# Design review: a nanobody against a bacterial TetR-family transcriptional regulator

Target sequence: MSPRTRIIDAAKTVFRRQGFRRSSIEQAAEAAGLTRQALYHHFKSKEALFRAVIERFYEDAFAAETAAAAAAEKAGGSLPDVIVAAVTAKLGQLAESLDGSPHVEELFSEHLAQARDLYQKYSAAHGEQLAATIARICRKQGLTLSAGMTPRDLARCVEMTINGTKSAYPAMQPAAAFLRDLEIMLRTFVAGAVSPAKPRAAKPKPAKKSTNKPVKKSTRKHLGDRK

Starting nanobody (VHH): QVQLVESGGGVVQPGRSLRLSCAASGFIFSYNLMGWYRQAPGKQRELVASIFPTSSFAYYADSVKGRFTISRDNSKNTMYLQMNSLKPEDTAVYYCAKISPRSGNETPGVWGQGTQVTVSS

Backbone model:
Amino acid sequence: MSPRTRIIDAAKTVFRRQGFRRSSIEQAAEAAGLTRQALYHHFKSKEALFRAVIERFYEDAFAAETAAAAAAEKAGGSLPDVIVAAVTAKLGQLAESLDGSPHVEELFSEHLAQARDLYQKYSAAHGEQLAATIARICRKQGLTLSAGMTPRDLARCVEMTINGTKSAYPAMQPAAAFLRDLEIMLRTFVAGAVSPAKPRAAKPKPAKKSTNKPVKKSTRKHLGDRK
Amino acid sequence: QVQLVESGGGVVQPGRSLRLSCAASGFIFSYNLMGWYRQAPGKQRELVASIFPTSSFAYYADSVKGRFTISRDNSKNTMYLQMNSLKPEDTAVYYCAKISPRSGNETPGVWGQGTQVTVSS
């Protein structure tokens, strides 16, 4: 394990227990078994260290989400199964990082203050990867998206559903209840957003007037045929 | 830290049933993919069944499909394996596992001591 990784692991524990404001470089160095000077060689400030902790969190969450989606797909999961597995793994990284912390609100607020660009970067990457997964599964399983929805639209709706459920469950607790409600909403919404692709029907004839052309001749044709 | 404790193993006649339990602690059970593995004498440990965090979806090895049912109770941090129509081939040590899918490799990160299941003909 590199010194940098050891420092980040130690800092994660310190921030979780002390919050951002009450944490210090010295506390992180002590937790890592290093001198303050040795830690300063890797990180020049508490803000830089906190940012590194956040970056590693996003990397771990992205990897966990990716791996869980792949596992569910390999197991023959439906689109709702894959989405629920992916989202749950991502949220599991967050829940474990904050479990037992009295400083959840401060840590959330500070991560947006210190690392908004990382949040935006990984949020965009997540949206693209989820959209690609949705598209692949729809193609593989013969599904179409309803109402002119693109895979990107569905991915965005999944994020909105997660955010809505988090509003009802502070700190995503109790975990069992939070996940139960989240699963119900995701499965209901995603199932409603997809349907089996129908065999391609013959194209309707372009607005073929029953007679945009002059009603012809055939006086007999014009007798009772039309109209 | 992470602890997984299996129970419910025993010796049974072919055609009978057993129910295994796994009590989990030291992690947030509700968020984790869980599974049962088994190891017969002289064989490699194999995945028997796994269950995804939100419970309505599970994987089964072909050798146990239709006979075994995996389930979980997230409120009790407990996973179960209902084993019906047991065969001598099911004789093995059964392990509860916390599964950590990684880069196309689904290797258990943690598992318990195991519980012996013996199906004697």

The site is a largely helical, alanine-rich surface of the regulator. The binder's CDR1 lies against target Leu91, Gly92, Ala95 and Leu179. CDR2 covers target Ala71, Ala72 and Ala75 and extends to Thr88 and Glu183, while CDR3 meets target Ala67 and Ala71. Numbering is sequential along each chain and follows no antibody scheme. All structures and binding effects are computed, not measured, and may be mistaken.

## Candidate 1: R102V

Once R102V is introduced, the predicted interaction stays about the same. In CDR3, binder Arg102 only grazes target Ala67, whereas valine rests against Ala63 and Ala64. This new nonpolar contact brings no evident advantage, so the starting design remains the current lead.

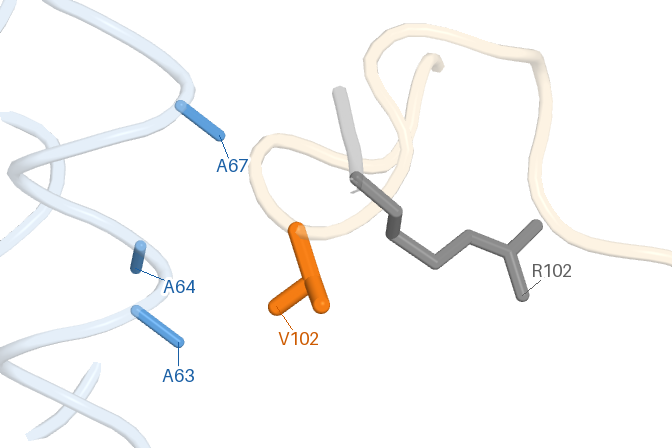
R102V beside target Ala63, Ala64 and Ala67, with the old side chain gray, the new one orange and target residues blue. Dashes in these pictures mark polar contacts in a single prediction; a bond that most other predictions lack is treated as absent in the text.

## Candidate 2: R102W

With R102W in place, modeled engagement of the target is far worse than for the current lead. Where binder Arg102 brushes target Ala67, the tryptophan variant cannot be placed reliably, and it is dropped. Since arginine and valine both fit, the broad, rigid indole may be the difficulty.

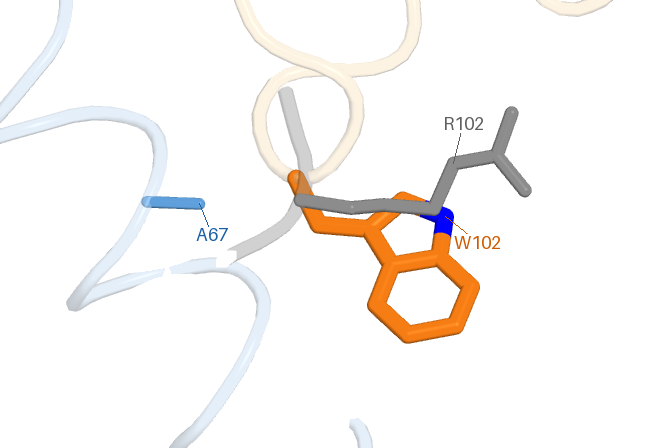
R102W laid onto the earlier design's pose, near target Ala67.

## Candidate 3: Y31R

Next to the current lead, the Y31R variant is predicted to bind far worse. Binder Tyr31, in CDR1, sits among target Thr88, Leu91, Gly92, Ala95 and Leu179. Arginine yields no dependable pose, plausibly because this mostly nonpolar patch cannot compensate a buried charge. The change is not kept.

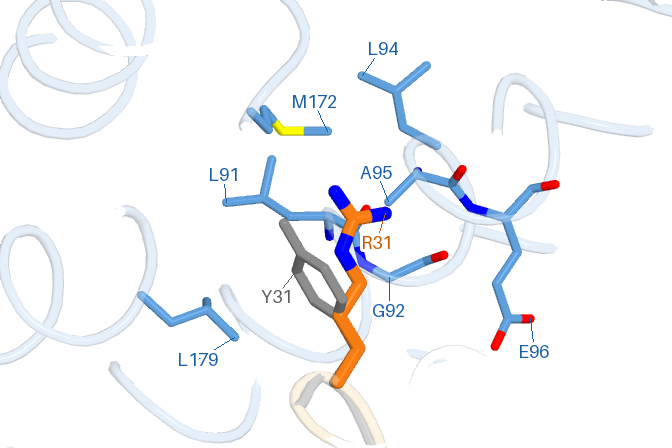
Y31R laid onto the earlier design's pose, with target residues including Leu91, Ala95, Glu96 and Leu179.

## Candidate 4: E106W

The change modeled here is E106W, and it appears to enhance binding. Binder Glu106, in CDR3, contacts target Ala71, while tryptophan covers both Ala71 and Ala75. These methyl groups, a helical turn apart, probably suit a flat ring better than a carboxylate. This candidate becomes the current lead.

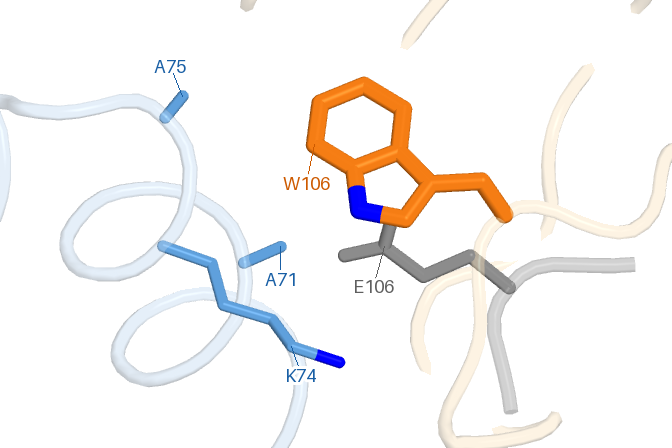
E106W with target Ala71, Lys74 and Ala75.

## Candidate 5: Y31F

The Y31F variant shows better predicted binding. Without its hydroxyl, the binder's ring leaves target Thr88, keeps Leu91, Gly92, Ala95 and Leu179, and reaches Met172, Ala175 and Phe178. Binder Asn74 also meets target Ala176. The likely explanation is that a wholly nonpolar ring settles more readily into this patch. Y31F joins E106W in the current lead.

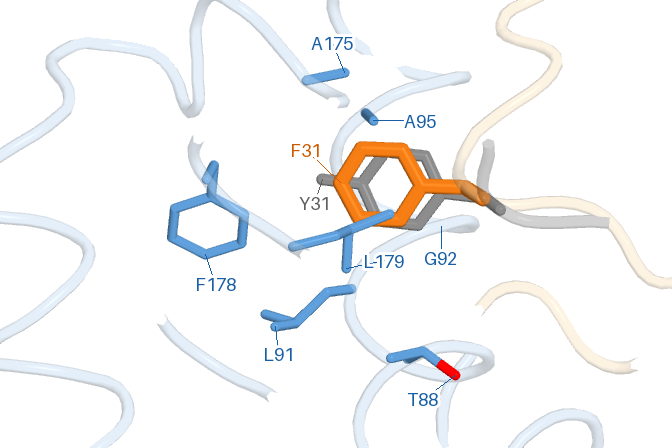
Y31F among target Thr88, Leu91, Gly92, Ala95, Ala175, Phe178 and Leu179.

## Candidate 6: S30W

Once S30W is introduced, the computed interaction weakens sharply. Binder Ser30 touches target Ala175, whereas tryptophan lies on Ala176 and Leu179. Binder Thr54 gains contact with target Leu179, but Phe31 loses target Leu91, Asn74 loses target Ala176, and Ser56 loses its hydrogen bond to target Arg187. The added bulk seems to unseat neighboring residues, so serine stays.

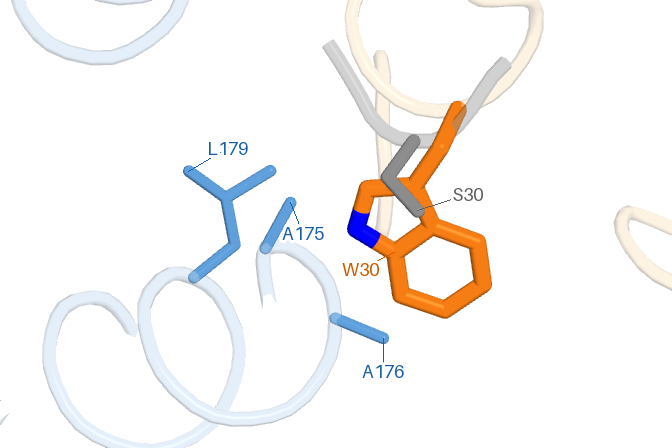
S30W with target Ala175, Ala176 and Leu179.

## Candidate 7: F31G

With F31G in place, the binder is expected to engage the target much more poorly than the current lead does. Glycine removes the ring spanning target Leu91, Ala95, Phe178 and Leu179, and no trustworthy pose emerges. An unfilled patch and a more flexible CDR1 could both contribute. Phenylalanine is retained.

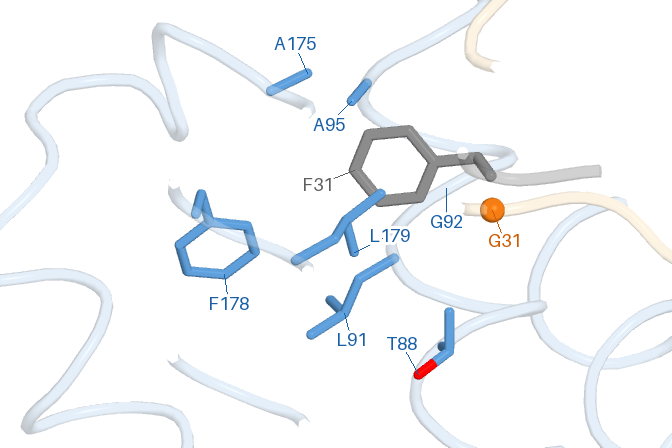
F31G with target residues including Leu91, Ala95, Phe178 and Leu179.

## Candidate 8: F57Y

Compared with the current lead, the F57Y variant binds far worse in the model. Binder Phe57, in CDR2, lies against target Ala72, Ala75, Gly77 and Asp81, where a helix gives way to a loop. Tyrosine keeps only Ala75 and hydrogen-bonds to its backbone, while binder Asn74 loses target Ala176. The new bond apparently fails to repay the lost packing, and the change is dropped.

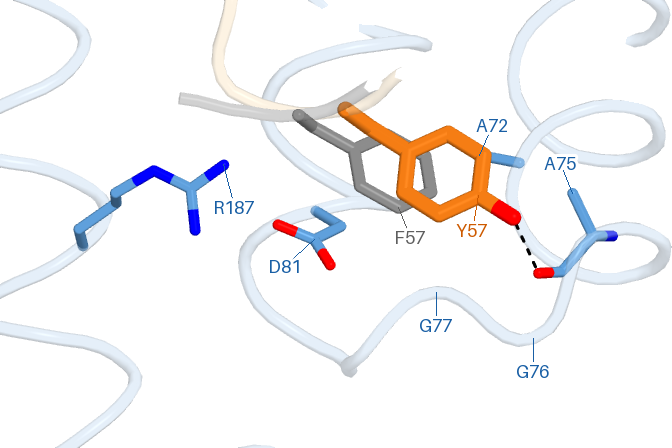
F57Y with target Ala72, Ala75, Gly76, Gly77, Asp81 and Arg187.

## Candidate 9: T54P

This candidate models T54P, which appears to strengthen binding. Binder Thr54, in CDR2, touches and hydrogen-bonds to target Glu183. Proline gives up that bond but nestles against Val84, Leu179 and Glu183.

Binder Ser55 now bonds to target Glu183, and Phe52 gains target Ala75. In exchange, binder Ser56 loses its bonds to target Glu183 and Arg187, and Asn74 loses target Ala176. Proline may help by combining compact nonpolar packing with a stiffer loop. T54P is carried into the current lead.

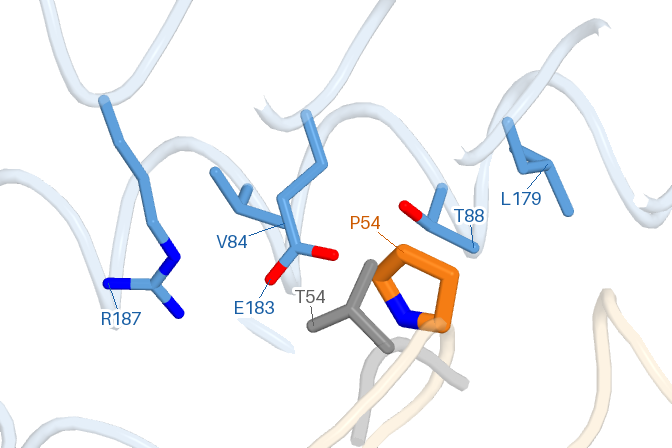
T54P with target Val84, Thr88, Leu179, Glu183 and Arg187.

## Candidate 10: G104L

The G104L variant shows essentially unchanged predicted binding. Binder Gly104, in CDR3, hardly reaches target Ala67, and leucine makes fuller contact with it. Covering that alanine seems to be worth little, so the current lead keeps glycine.

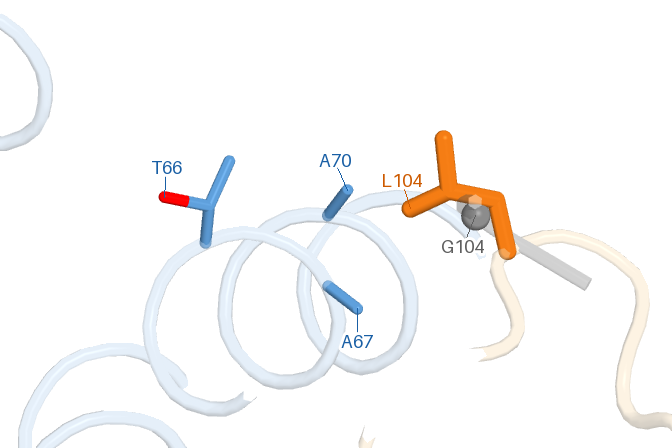
G104L with target Thr66, Ala67 and Ala70.

## Candidate 11: P54L

Once P54L is introduced, the modeled interaction becomes much weaker. Leucine touches the same target residues as proline (Val84, Leu179 and Glu183), so its own contacts do not explain the result. Binder Phe52 loses target Ala75 and Ser55 loses its bond to target Glu183, while Ser56 regains bonds to target Glu183 and Arg187. This resembles the arrangement with threonine, suggesting that proline acts through loop shape. Proline stays.

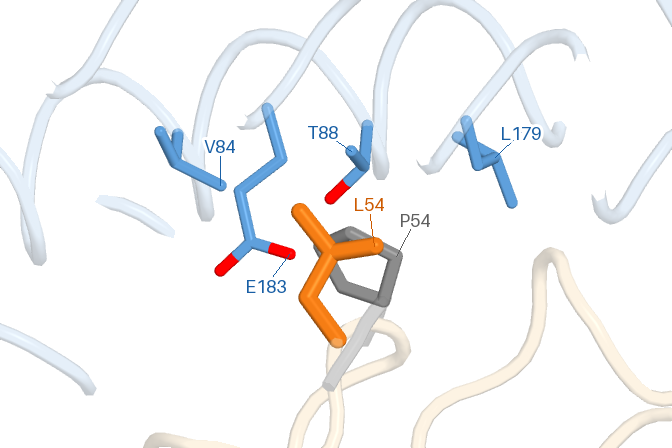
P54L with target Val84, Thr88, Leu179 and Glu183.

## Candidate 12: F31L

With F31L in place, predicted engagement falls far below that of the current lead. Leucine keeps target Gly92 and Leu179 and adds Glu96, but loses Leu91, Ala95, Ala175 and Phe178. Binder Ile28 trades target Ala95 for Glu96, Asn32 hydrogen-bonds to that glutamate, and binder Pro54 trades target Val84 for Thr88. Hydrophobicity alone seems insufficient without the ring's reach and flat face. The change is rejected.

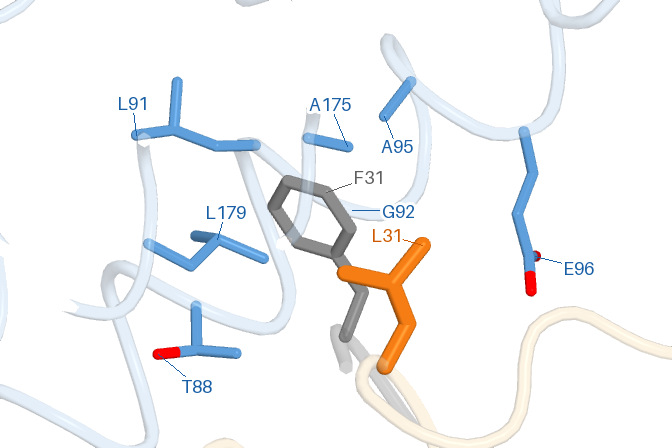
F31L with target Thr88, Leu91, Gly92, Ala95, Glu96, Ala175 and Leu179.

## Candidate 13: P101S

Next to the current lead, the P101S variant is expected to bind about equally well. Binder Pro101 rests on target Ala67, whereas serine only skims Ala64, Ala67, Ala68 and Gln93. Binder Arg102 gains contact with target Ala64, perhaps offsetting the looser fit. The current lead is unchanged.

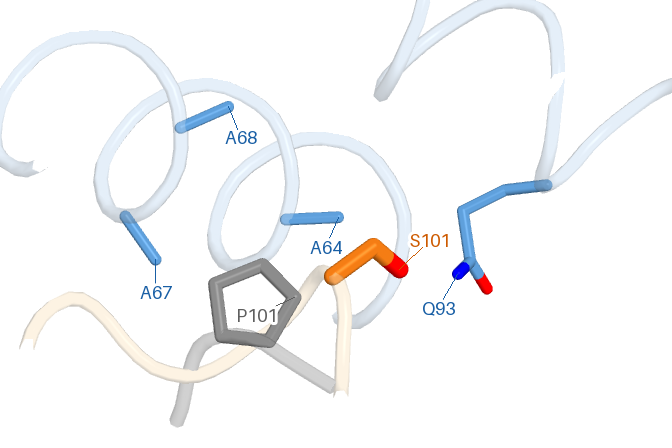
P101S with target Ala64, Ala67, Ala68 and Gln93.

## Candidate 14: P53Y

What is modeled here is P53Y, and it appears to impair binding severely. Binder Pro53 sits against target Thr88. Tyrosine instead bonds to Thr88 through its own backbone and leans on Leu179. Binder Pro101 gains target Ala64, but Phe52 loses target Ala75 and Ser55 loses its bond to target Glu183. Replacing proline with a large residue probably reshapes CDR2, and the change is not kept.

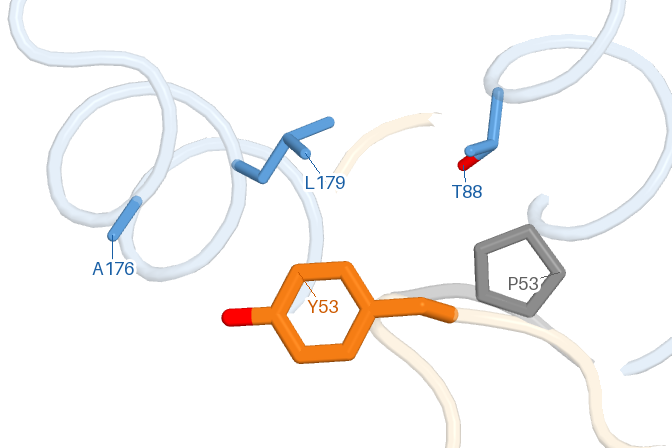
P53Y with target Thr88, Ala176 and Leu179.

## The resulting design

Candidate 9, carrying Y31F, T54P and E106W, is the best of the series. It is predicted to bind far better than the start, and its interface is modeled with confidence.

Final sequence: QVQLVESGGGVVQPGRSLRLSCAASGFIFSFNLMGWYRQAPGKQRELVASIFPPSSFAYYADSVKGRFTISRDNSKNTMYLQMNSLKPEDTAVYYCAKISPRSGNWTPGVWGQGTQVTVSS

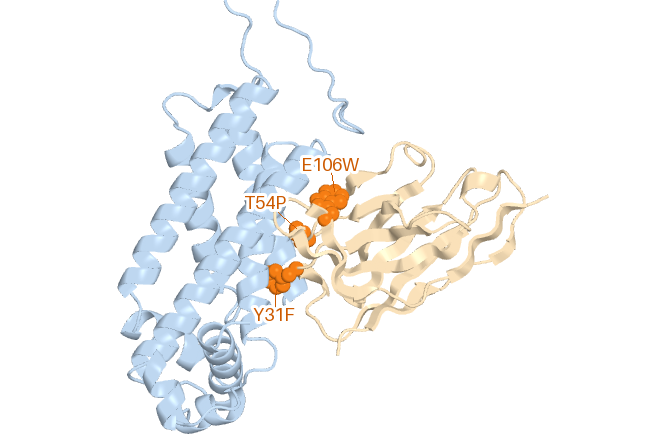
The whole final complex, with the target pale blue, the binder pale orange and side chains that differ from the start as orange spheres.

## What this target wants from a binder

The predictions favor aromatic side chains laid over the target's nonpolar surfaces. At binder position 31, phenylalanine best suits the patch around target Leu91, Phe178 and Leu179. Tyrosine comes next, and leucine, glycine and arginine fare badly. Phenylalanine is also preferred to tyrosine at binder position 57, and tryptophan to glutamate at 106. Together with binder Phe52, those two rings cover target Ala71, Ala72 and Ala75.

In CDR2, the models favor proline at both 53 and 54, with binder Ser55 bonding to target Glu183. Binder positions 101, 102 and 104 each tolerate a substitution without evident gain. The predictions argue against tryptophan at binder positions 30 and 102, large replacements for the CDR2 prolines, and trading aromatic packing for an added hydrogen bond.